# Tuning a minibinder against an HD domain protein

The surface covered by this binder ran from a patch of leucine, valine and phenylalanine side chains, past the target's N-terminus, to a polar region rich in aspartate, threonine and tyrosine. The target was an HD domain-containing protein from Pseudonocardiaceae, and the binder was a helical minibinder of 67 residues.

Target sequence: MARRIAQAGGLFTPADRELAEAAAVLHDVGYAPDVVASGFHPVDGARYLEEQGFPDRLCALVARHSCAHSEAALREVSADLARWEDEKTAVRDALWWADMTTTPDGGLTTVADRIEEIRERYGPDDLVTASIGQARPELAAAVERTEERLRAVGLGQVVK

Starting binder: GEKIDLKEFLKDSDLYDDVQILFGKIEFNPNFTDEEALEIYNDLSKKYGKEKLEKIMKFAEKFRKYH

Structure prediction before any mutation:
């Protein structure tokens, strides 16, 4: 995940690359047992990182990662997410791309296959499955924008 | 509290990534054996040093996904 962002490093300034890599390392920190608060990991993680002194922009990237607003709406916690801006930049798109094109065990995948793996893991009745289904157009768009940017700068080999 | 220096934090990002991949294999790959896990652990210990590896593993455990 951080290594996937590093492969895309040509898209970014050094400062933006550092933010994207750190966000990739930390994006799931809200699942940690001693971090869990509300049970909504994007916000739980962002609040924890803020308490630890991480930059506000990094905390917002973690809070908003991989279309978190879709899950927040279904969990009725959109208010908790509202304080964290979705910057909608190449950095944010690259974070979503890295998350959605790698498997949990480090393999490469497509956004379509990743979504189906999540749906199979959680089952048809789970809130996460409903969320990822609603998020699919935005996730696919972020991935496609990132892959188009990579091809434009001669990094098309990173895509596959 | 003291602000985090991202450049310093990221010095160990490759080790962190390798550790997260190992955890992902253990948790999500039903064909991944204890022998394969031990071999990877030993390779990482040799590459990065045992003390640093165990420090990063303890840190990364906080980020482990539970289901």
């Amino acid at each position: 995940m951080a290594r996937r962002i590093a492969q895309a490093g040509g898209l970014f300034t050094p400062a933006d690359r550092e933010l994207a890599e750190a966000a990739a390392v930390l994006h799931d920190v809200g699942y940690a047992p001693d971090v869990v608060a509300s049970g909504f990991h994007p916000v739980d993680g962002a609040r924890y990182l803020e308490e630890q002194g991480f930059p506000d922009r990094l905390c917002a990237l973690v809070a908003r990662h991989s279309c978190a607003h879709s899950e927040a709406a279904l969990r009725e916690v959109s208010a908790d997410l509202a304080r964290w801006e979705d910057e909608k930049t190449a950095v944010r798109d690259a974070l979503w791309w890295a998350d959605m094109t790698t498997t949990p065990d480090g393999g490469l995948t497509t956004v379509a296959d990743r979504i189906e793996e999540i749906r199979e893991r959680y089952g048809p009745d789970d809130l996460v499955t409903a969320s990822i289904g609603q998020a699919r157009p935005e996730l696919a768009a972020a991935v496609e924008r990132t892959e188009e940017r990579l091809r434009a700068v001669g990094l098309g080999q990173v895509v596959k | 509290g003291e602000k985090i220096d991202l450049k310093e934090f990221l010095k160990d990002s490759d080790l962190y990534d390798d550790v997260q991949i190992l955890f992902g294999k253990i948790e999500f790959n039903p064909n991944f054996t204890d022998e394969e896990a031990l071999e990877i652990y030993n390779d990482l210990s040799k590459k990065y040093g045992k003390e640093k590896l165990e420090k990063i593993m303890k840190f990364a455990e906080k980020f482990r996904k539970y289901h």

Each step mutated the template, meaning the best binder so far. All structures and outcomes here were computed predictions, not laboratory measurements.

## 1. Leucine 10 to phenylalanine, aspartate 14 to serine

Predicted affinity was lower with this pair. In the binder's first helix, Leu10 had rested against the target's Glu18, Glu21 and Ala22, while the backbone of Asp14 hydrogen-bonded to target Arg3. The mutant could not be placed reliably, so its contacts offered no explanation.

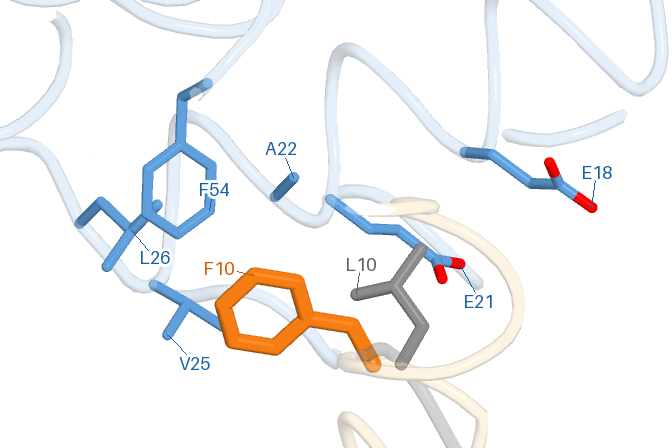
Leucine 10 to phenylalanine near target Glu18, Glu21 and Ala22, with the old side chain gray, the new one orange and target residues blue. Each close-up shows one of several predicted models, with close polar atoms joined by dashes; only those that persist from model to model count as bonds in the text.

## 2. Aspartate 18 to serine, isoleucine 21 to lysine, glycine 24 to leucine

These mutations were expected to reduce affinity. Binder Asp18 had formed a salt bridge with target Arg3, while Ile21 and Gly24 lay along the target loop from Pro104 to Gly106. Added bulk may have crowded that loop, but the new binding geometry was too uncertain to tell.

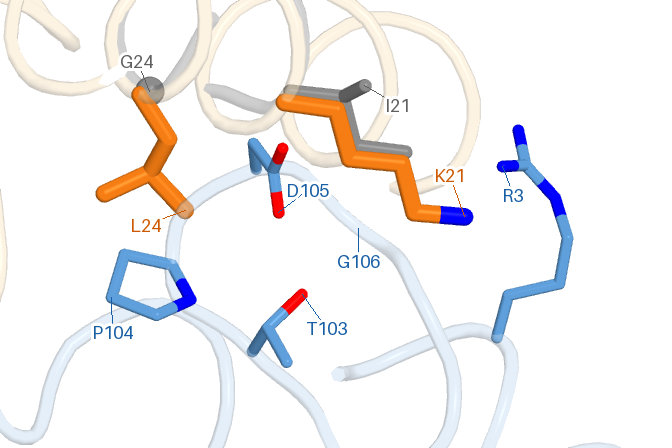
Isoleucine 21 to lysine and glycine 24 to leucine, overlaid on the template's pose near target Pro104, Asp105 and Gly106.

## 3. Aspartate 18 to serine, phenylalanine 63 to methionine

Predicted affinity was about the same, and the template was kept. Ser18 replaced the salt bridge to target Arg3 with a hydrogen bond. Met63 preserved the phenylalanine's contacts with target Leu26 and Val29 and also reached Asp28. Each apparently did much the same job as its predecessor.

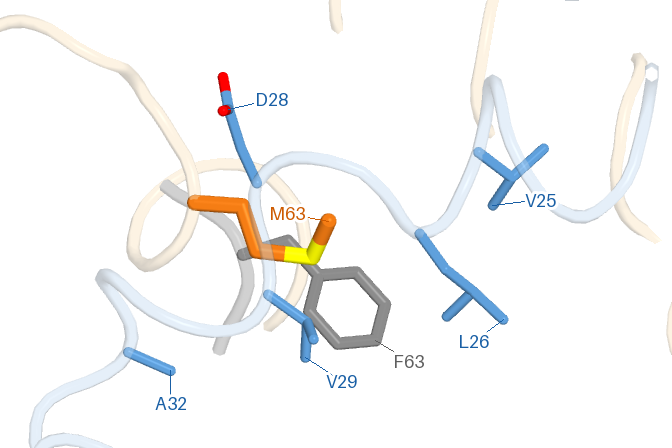
Phenylalanine 63 to methionine beside target Leu26, Asp28 and Val29.

## 4. Tyrosine 66 to leucine

This mutation left predicted affinity essentially unchanged and was not kept. Tyr66, in the binder's C-terminal tail, had leaned on target Pro33, whereas leucine only grazed Arg121 and Tyr122. Binder Lys62 also lost its salt bridge to target Asp34, suggesting that neither lost contact was decisive in this template.

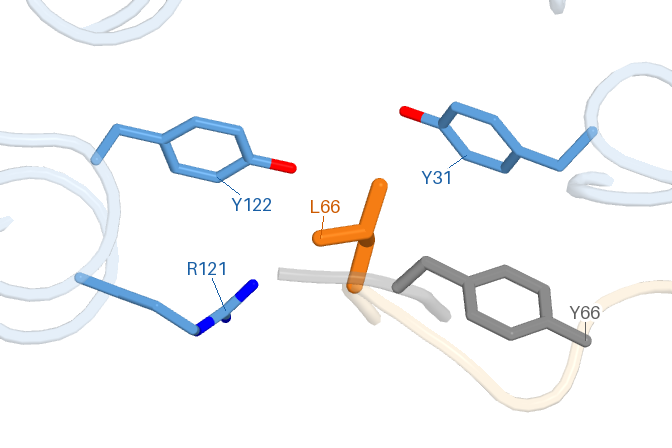
Tyrosine 66 to leucine near target Tyr31, Arg121 and Tyr122, with the old binder overlaid on the new pose.

## 5. Isoleucine 21 to glutamate

Little change in affinity was predicted, so the starting binder remained the template. Glu21 still touched target Gly106 and added a salt bridge to Arg3. That gain may have been offset elsewhere, as binder Phe28 left target Arg121 and binder Lys62 lost its bridge to Asp34.

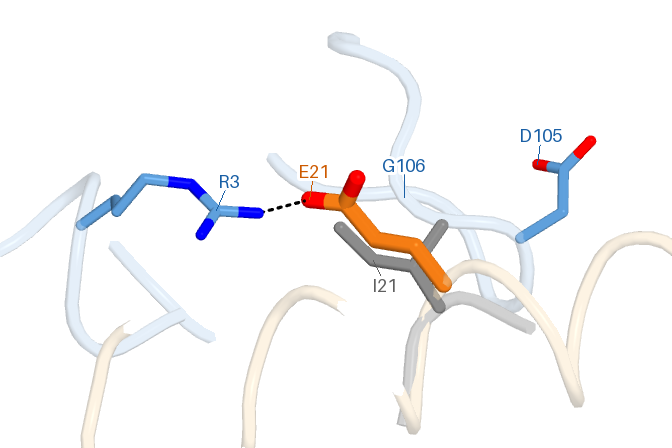
Isoleucine 21 to glutamate with target Arg3, Asp105 and Gly106.

## 6. Lysine 65 to arginine

Predicted affinity was higher, and this mutant became the template. Lys65 had only brushed target Asp28. Arginine formed a salt bridge with target Asp99, hydrogen-bonded to Thr102 and to the backbones of Asp99, Thr102 and Thr103, and nestled against Met1, His27 and Pro104.

Arginine's flat guanidinium group donates hydrogen bonds in several directions, which probably suited this oxygen-rich site despite the positive charge of target Arg114 nearby. Binder Lys25 also gained a hydrogen bond to the backbone of target Asp105, and the backbone of binder His67 gained one to Asp28.

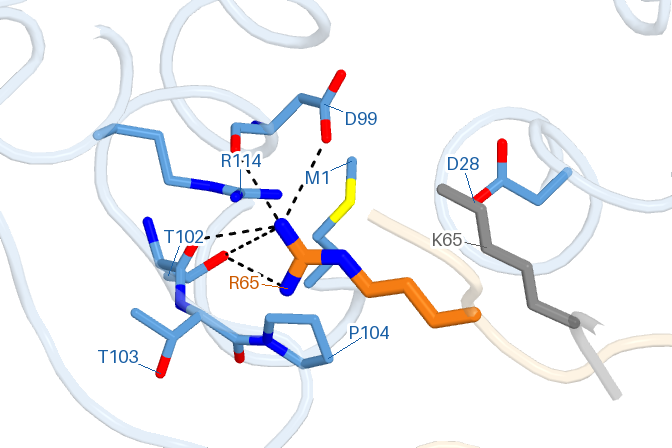
Lysine 65 to arginine among target Asp99, Thr102, Thr103 and Arg114, with the old binder overlaid on the new pose.

## 7. Asparagine 29 to aspartate, arginine 65 to lysine, histidine 67 to isoleucine

Together these were expected to reduce affinity. Binder Asp29 put a negative charge beside target Asp105. Lys65 held the Asp99 salt bridge but lost the hydrogen bonds to target Thr102 and Thr103, and Ile67 gave up those to target Tyr31, Arg121 and Tyr122. Any of these could have contributed.

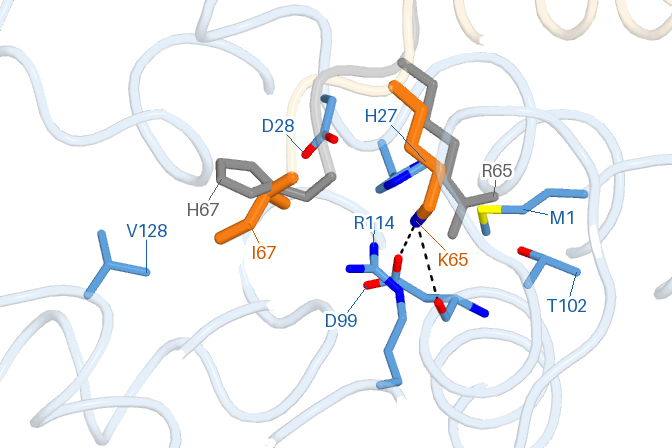
Arginine 65 to lysine and histidine 67 to isoleucine near target Asp28, Asp99, Thr102 and Arg114.

## 8. Isoleucine 21 to threonine, lysine 62 to arginine

The result was lower predicted affinity. Thr21 still met target Gly106, and Arg62 kept the salt bridge to target Asp34 while trading packing against Tyr48 for a hydrogen bond. The cost may have arisen elsewhere, since the hydrogen bonds that binder Lys25 and His67 had gained in step 6 disappeared.

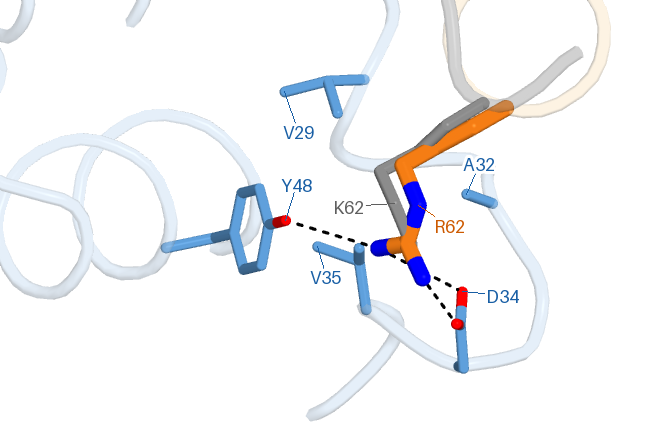
Lysine 62 to arginine beside target Asp34 and Tyr48.

## 9. Serine 13 to alanine, phenylalanine 63 to tyrosine, tyrosine 66 to phenylalanine

Predicted affinity was much lower. Phe63 had covered target Val25, Leu26 and Val29, but tyrosine hardly reached the surface, perhaps because its hydroxyl suited that nonpolar patch poorly. Tyr66, which in this template lay against target Asp28 and Tyr31, lost those contacts as phenylalanine. Ala13 gave up a faint contact with target Glu21. The individual effects could not be separated.

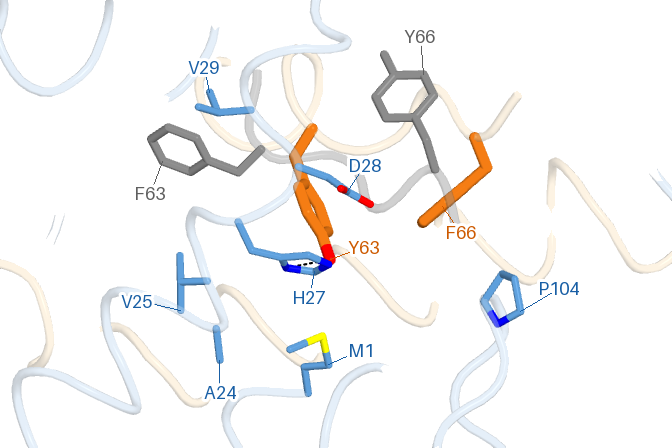
Phenylalanine 63 to tyrosine and tyrosine 66 to phenylalanine near target Val25, Asp28 and Val29.

## 10. Phenylalanine 9 to tyrosine, glutamine 20 to methionine

This pair was expected to reduce affinity sharply. Phe9 had sat among target Ala22, Val25, Leu26 and Phe54, and Gln20 had hydrogen-bonded to the Val25 backbone. Burying a hydroxyl or removing that bond could each be costly, though no dependable pose emerged to check either idea.

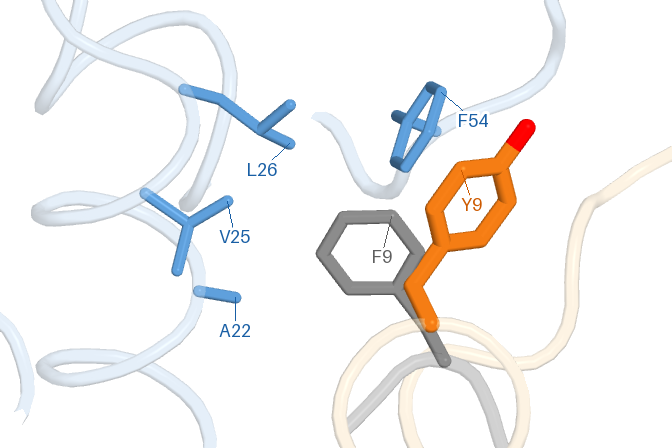
Phenylalanine 9 to tyrosine among target Ala22, Val25, Leu26 and Phe54.

## 11. Leucine 6 to methionine, leucine 38 to glutamine, alanine 60 to methionine

These mutations were expected to enhance affinity, and all three entered the template. Met6 stayed on target Phe54 and Pro55 and reached Leu58 in place of Leu19. Met60 met target Val25, which alanine had not reached, while binder Phe63 let go of it. Flexible nonpolar side chains plausibly fitted this patch well, although position 38, away from the interface, may also have mattered.

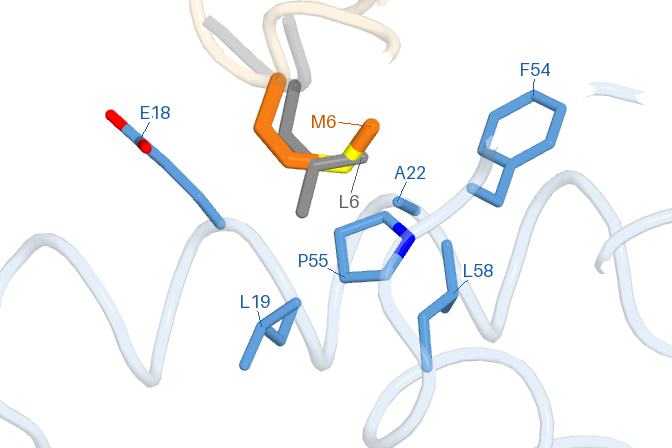
Leucine 6 to methionine near target Leu19, Phe54, Pro55 and Leu58.

## 12. Tyrosine 16 to phenylalanine, histidine 67 to phenylalanine

Affinity was predicted to be far lower. Phe16 touched target Val25 just as tyrosine had. Phe67 lay against target Tyr122 and Val128 but lost the hydrogen bonds to Tyr122 and Asp28, along with the Tyr31 contact. That made the tail the likelier cause, though binder Gln20 also lost its bond to the Val25 backbone.

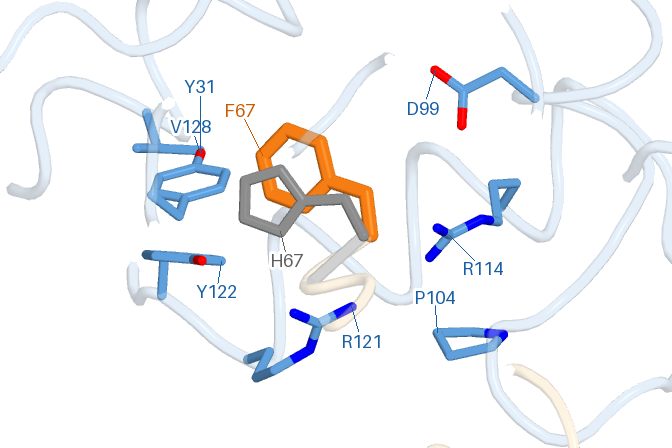
Histidine 67 to phenylalanine near target Tyr31, Tyr122 and Val128.

## 13. Leucine 10 to alanine, aspartate 14 to leucine

Higher predicted affinity made this the new template. Ala10 touched only target Glu18, and Leu14 exchanged polar bonds with target Arg3 for packing against it. Meanwhile, binder Ser13 gained a hydrogen bond to target Glu21, and Met6 reached target Leu19. The smaller residue at position 10 may have let the helix settle closer, but neither mutation was tested alone.

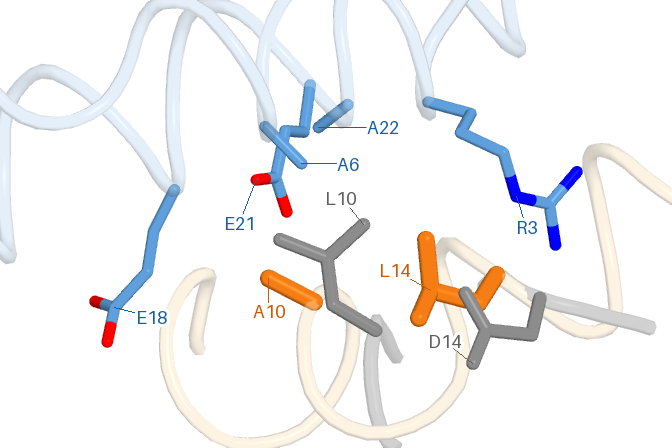
Leucine 10 to alanine and aspartate 14 to leucine near target Arg3, Glu18 and Glu21.

## 14. Leucine 14 to glutamate, aspartate 17 to glutamate

With both glutamates, predicted affinity was lower. Glu14 still lay against target Arg3, and Glu17 retained aspartate's salt bridge to Arg3 and its hydrogen bonds to the Met1 and Ala2 backbones, even adding contacts. The contacts therefore did not explain the decline.

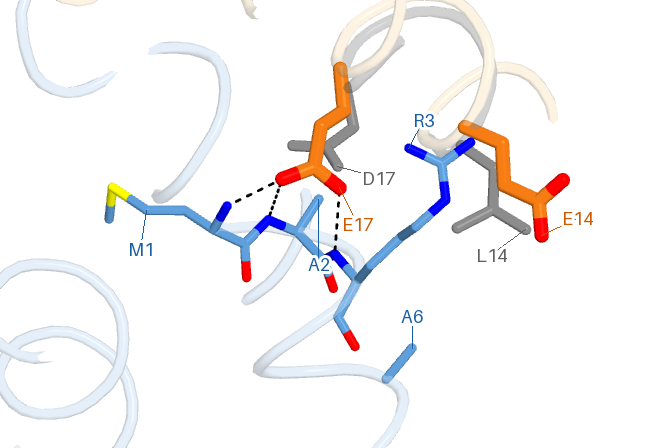
Leucine 14 to glutamate and aspartate 17 to glutamate beside target Met1, Ala2 and Arg3.

## 15. Leucine 14, arginine 64 and tyrosine 66, each to phenylalanine

This combination was expected to reduce affinity greatly. Phe14 kept target Arg3 and added Ala6, while position 64 lost only a glancing contact with Asp28. As in step 9, Phe66 came away from target Asp28 and Tyr31, losing its backbone hydrogen bond. The repetition hinted that Tyr66 helped seat the tail, without isolating its effect.

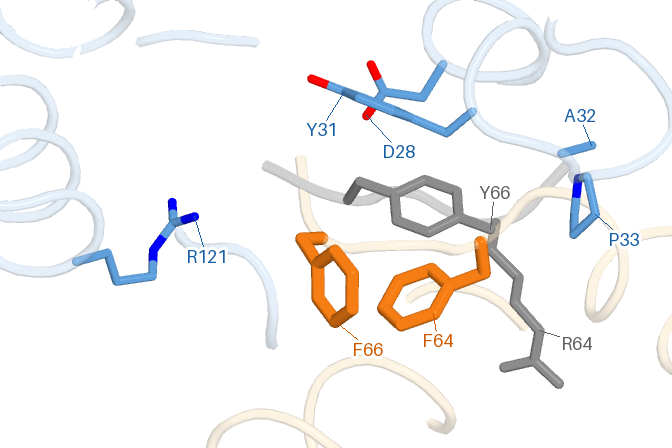
Arginine 64 and tyrosine 66 to phenylalanine near target Asp28, Tyr31 and Arg121.

## 16. Histidine 67 to isoleucine

On its own, this mutation gave much lower predicted affinity. Ile67 kept its backbone hydrogen bonds to target Asp28 and Arg114, still touched Tyr31 and Tyr122, and added Ile118. It could not reproduce histidine's hydrogen bonds to the tyrosines, which suggested that extra nonpolar contact was a poor substitute for them.

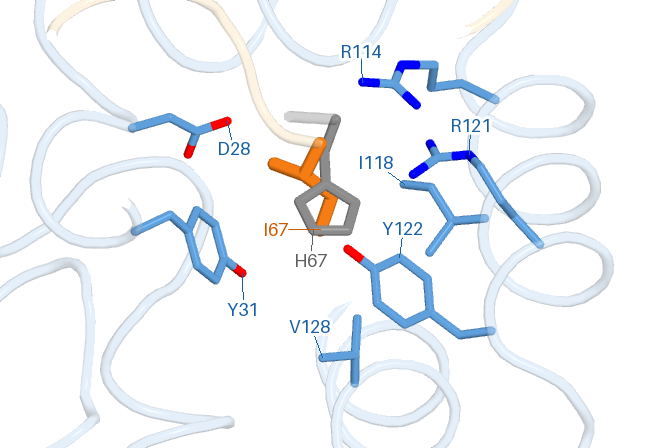
Histidine 67 to isoleucine among target Tyr31, Ile118 and Tyr122.

## The resulting binder

The best design was the template from step 13, with much higher predicted affinity than the start. It carried Arg65 from step 6, Met6, Gln38 and Met60 from step 11, and Ala10 and Leu14 from step 13.

Final binder: GEKIDMKEFAKDSLLYDDVQILFGKIEFNPNFTDEEAQEIYNDLSKKYGKEKLEKIMKFMEKFRRYH

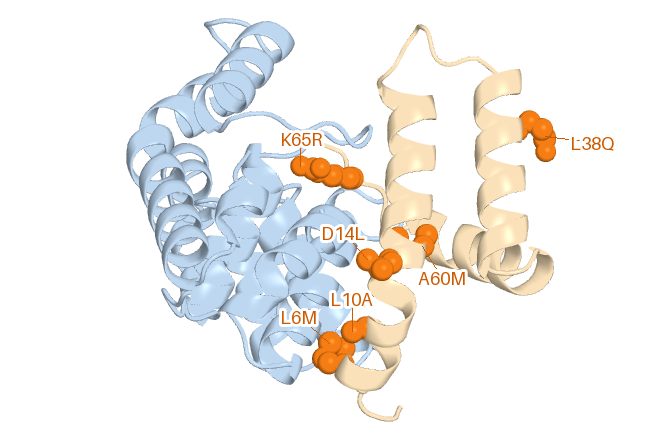
The final complex, with the target pale blue, the binder pale orange and side chains that differ from the start as orange spheres.

## What this target wants from a binder

The predictions most clearly favored a tail rich in hydrogen bonds: arginine at binder position 65, facing target Asp99, Thr102 and Thr103, and histidine at 67, facing Tyr31 and Tyr122. Single mutations supported both. Once Arg65 was present, tyrosine also appeared preferable to phenylalanine at 66.

Across the target's nonpolar patch, including Val25, Leu26 and Phe54, the favored binder presented hydrophobic Met6, Phe9, Met60 and Phe63, with methionine apparently tolerated at 63. Along the first helix, the predictions favored a small residue at 10 paired with leucine at 14, while binder Asp17 and Asp18 complemented target Arg3.

The main thing to avoid was a nonpolar residue at 67. Tyrosine at 9 or 63 also looked risky, although each came with other mutations. An added salt bridge or packing contact did not by itself ensure higher predicted affinity.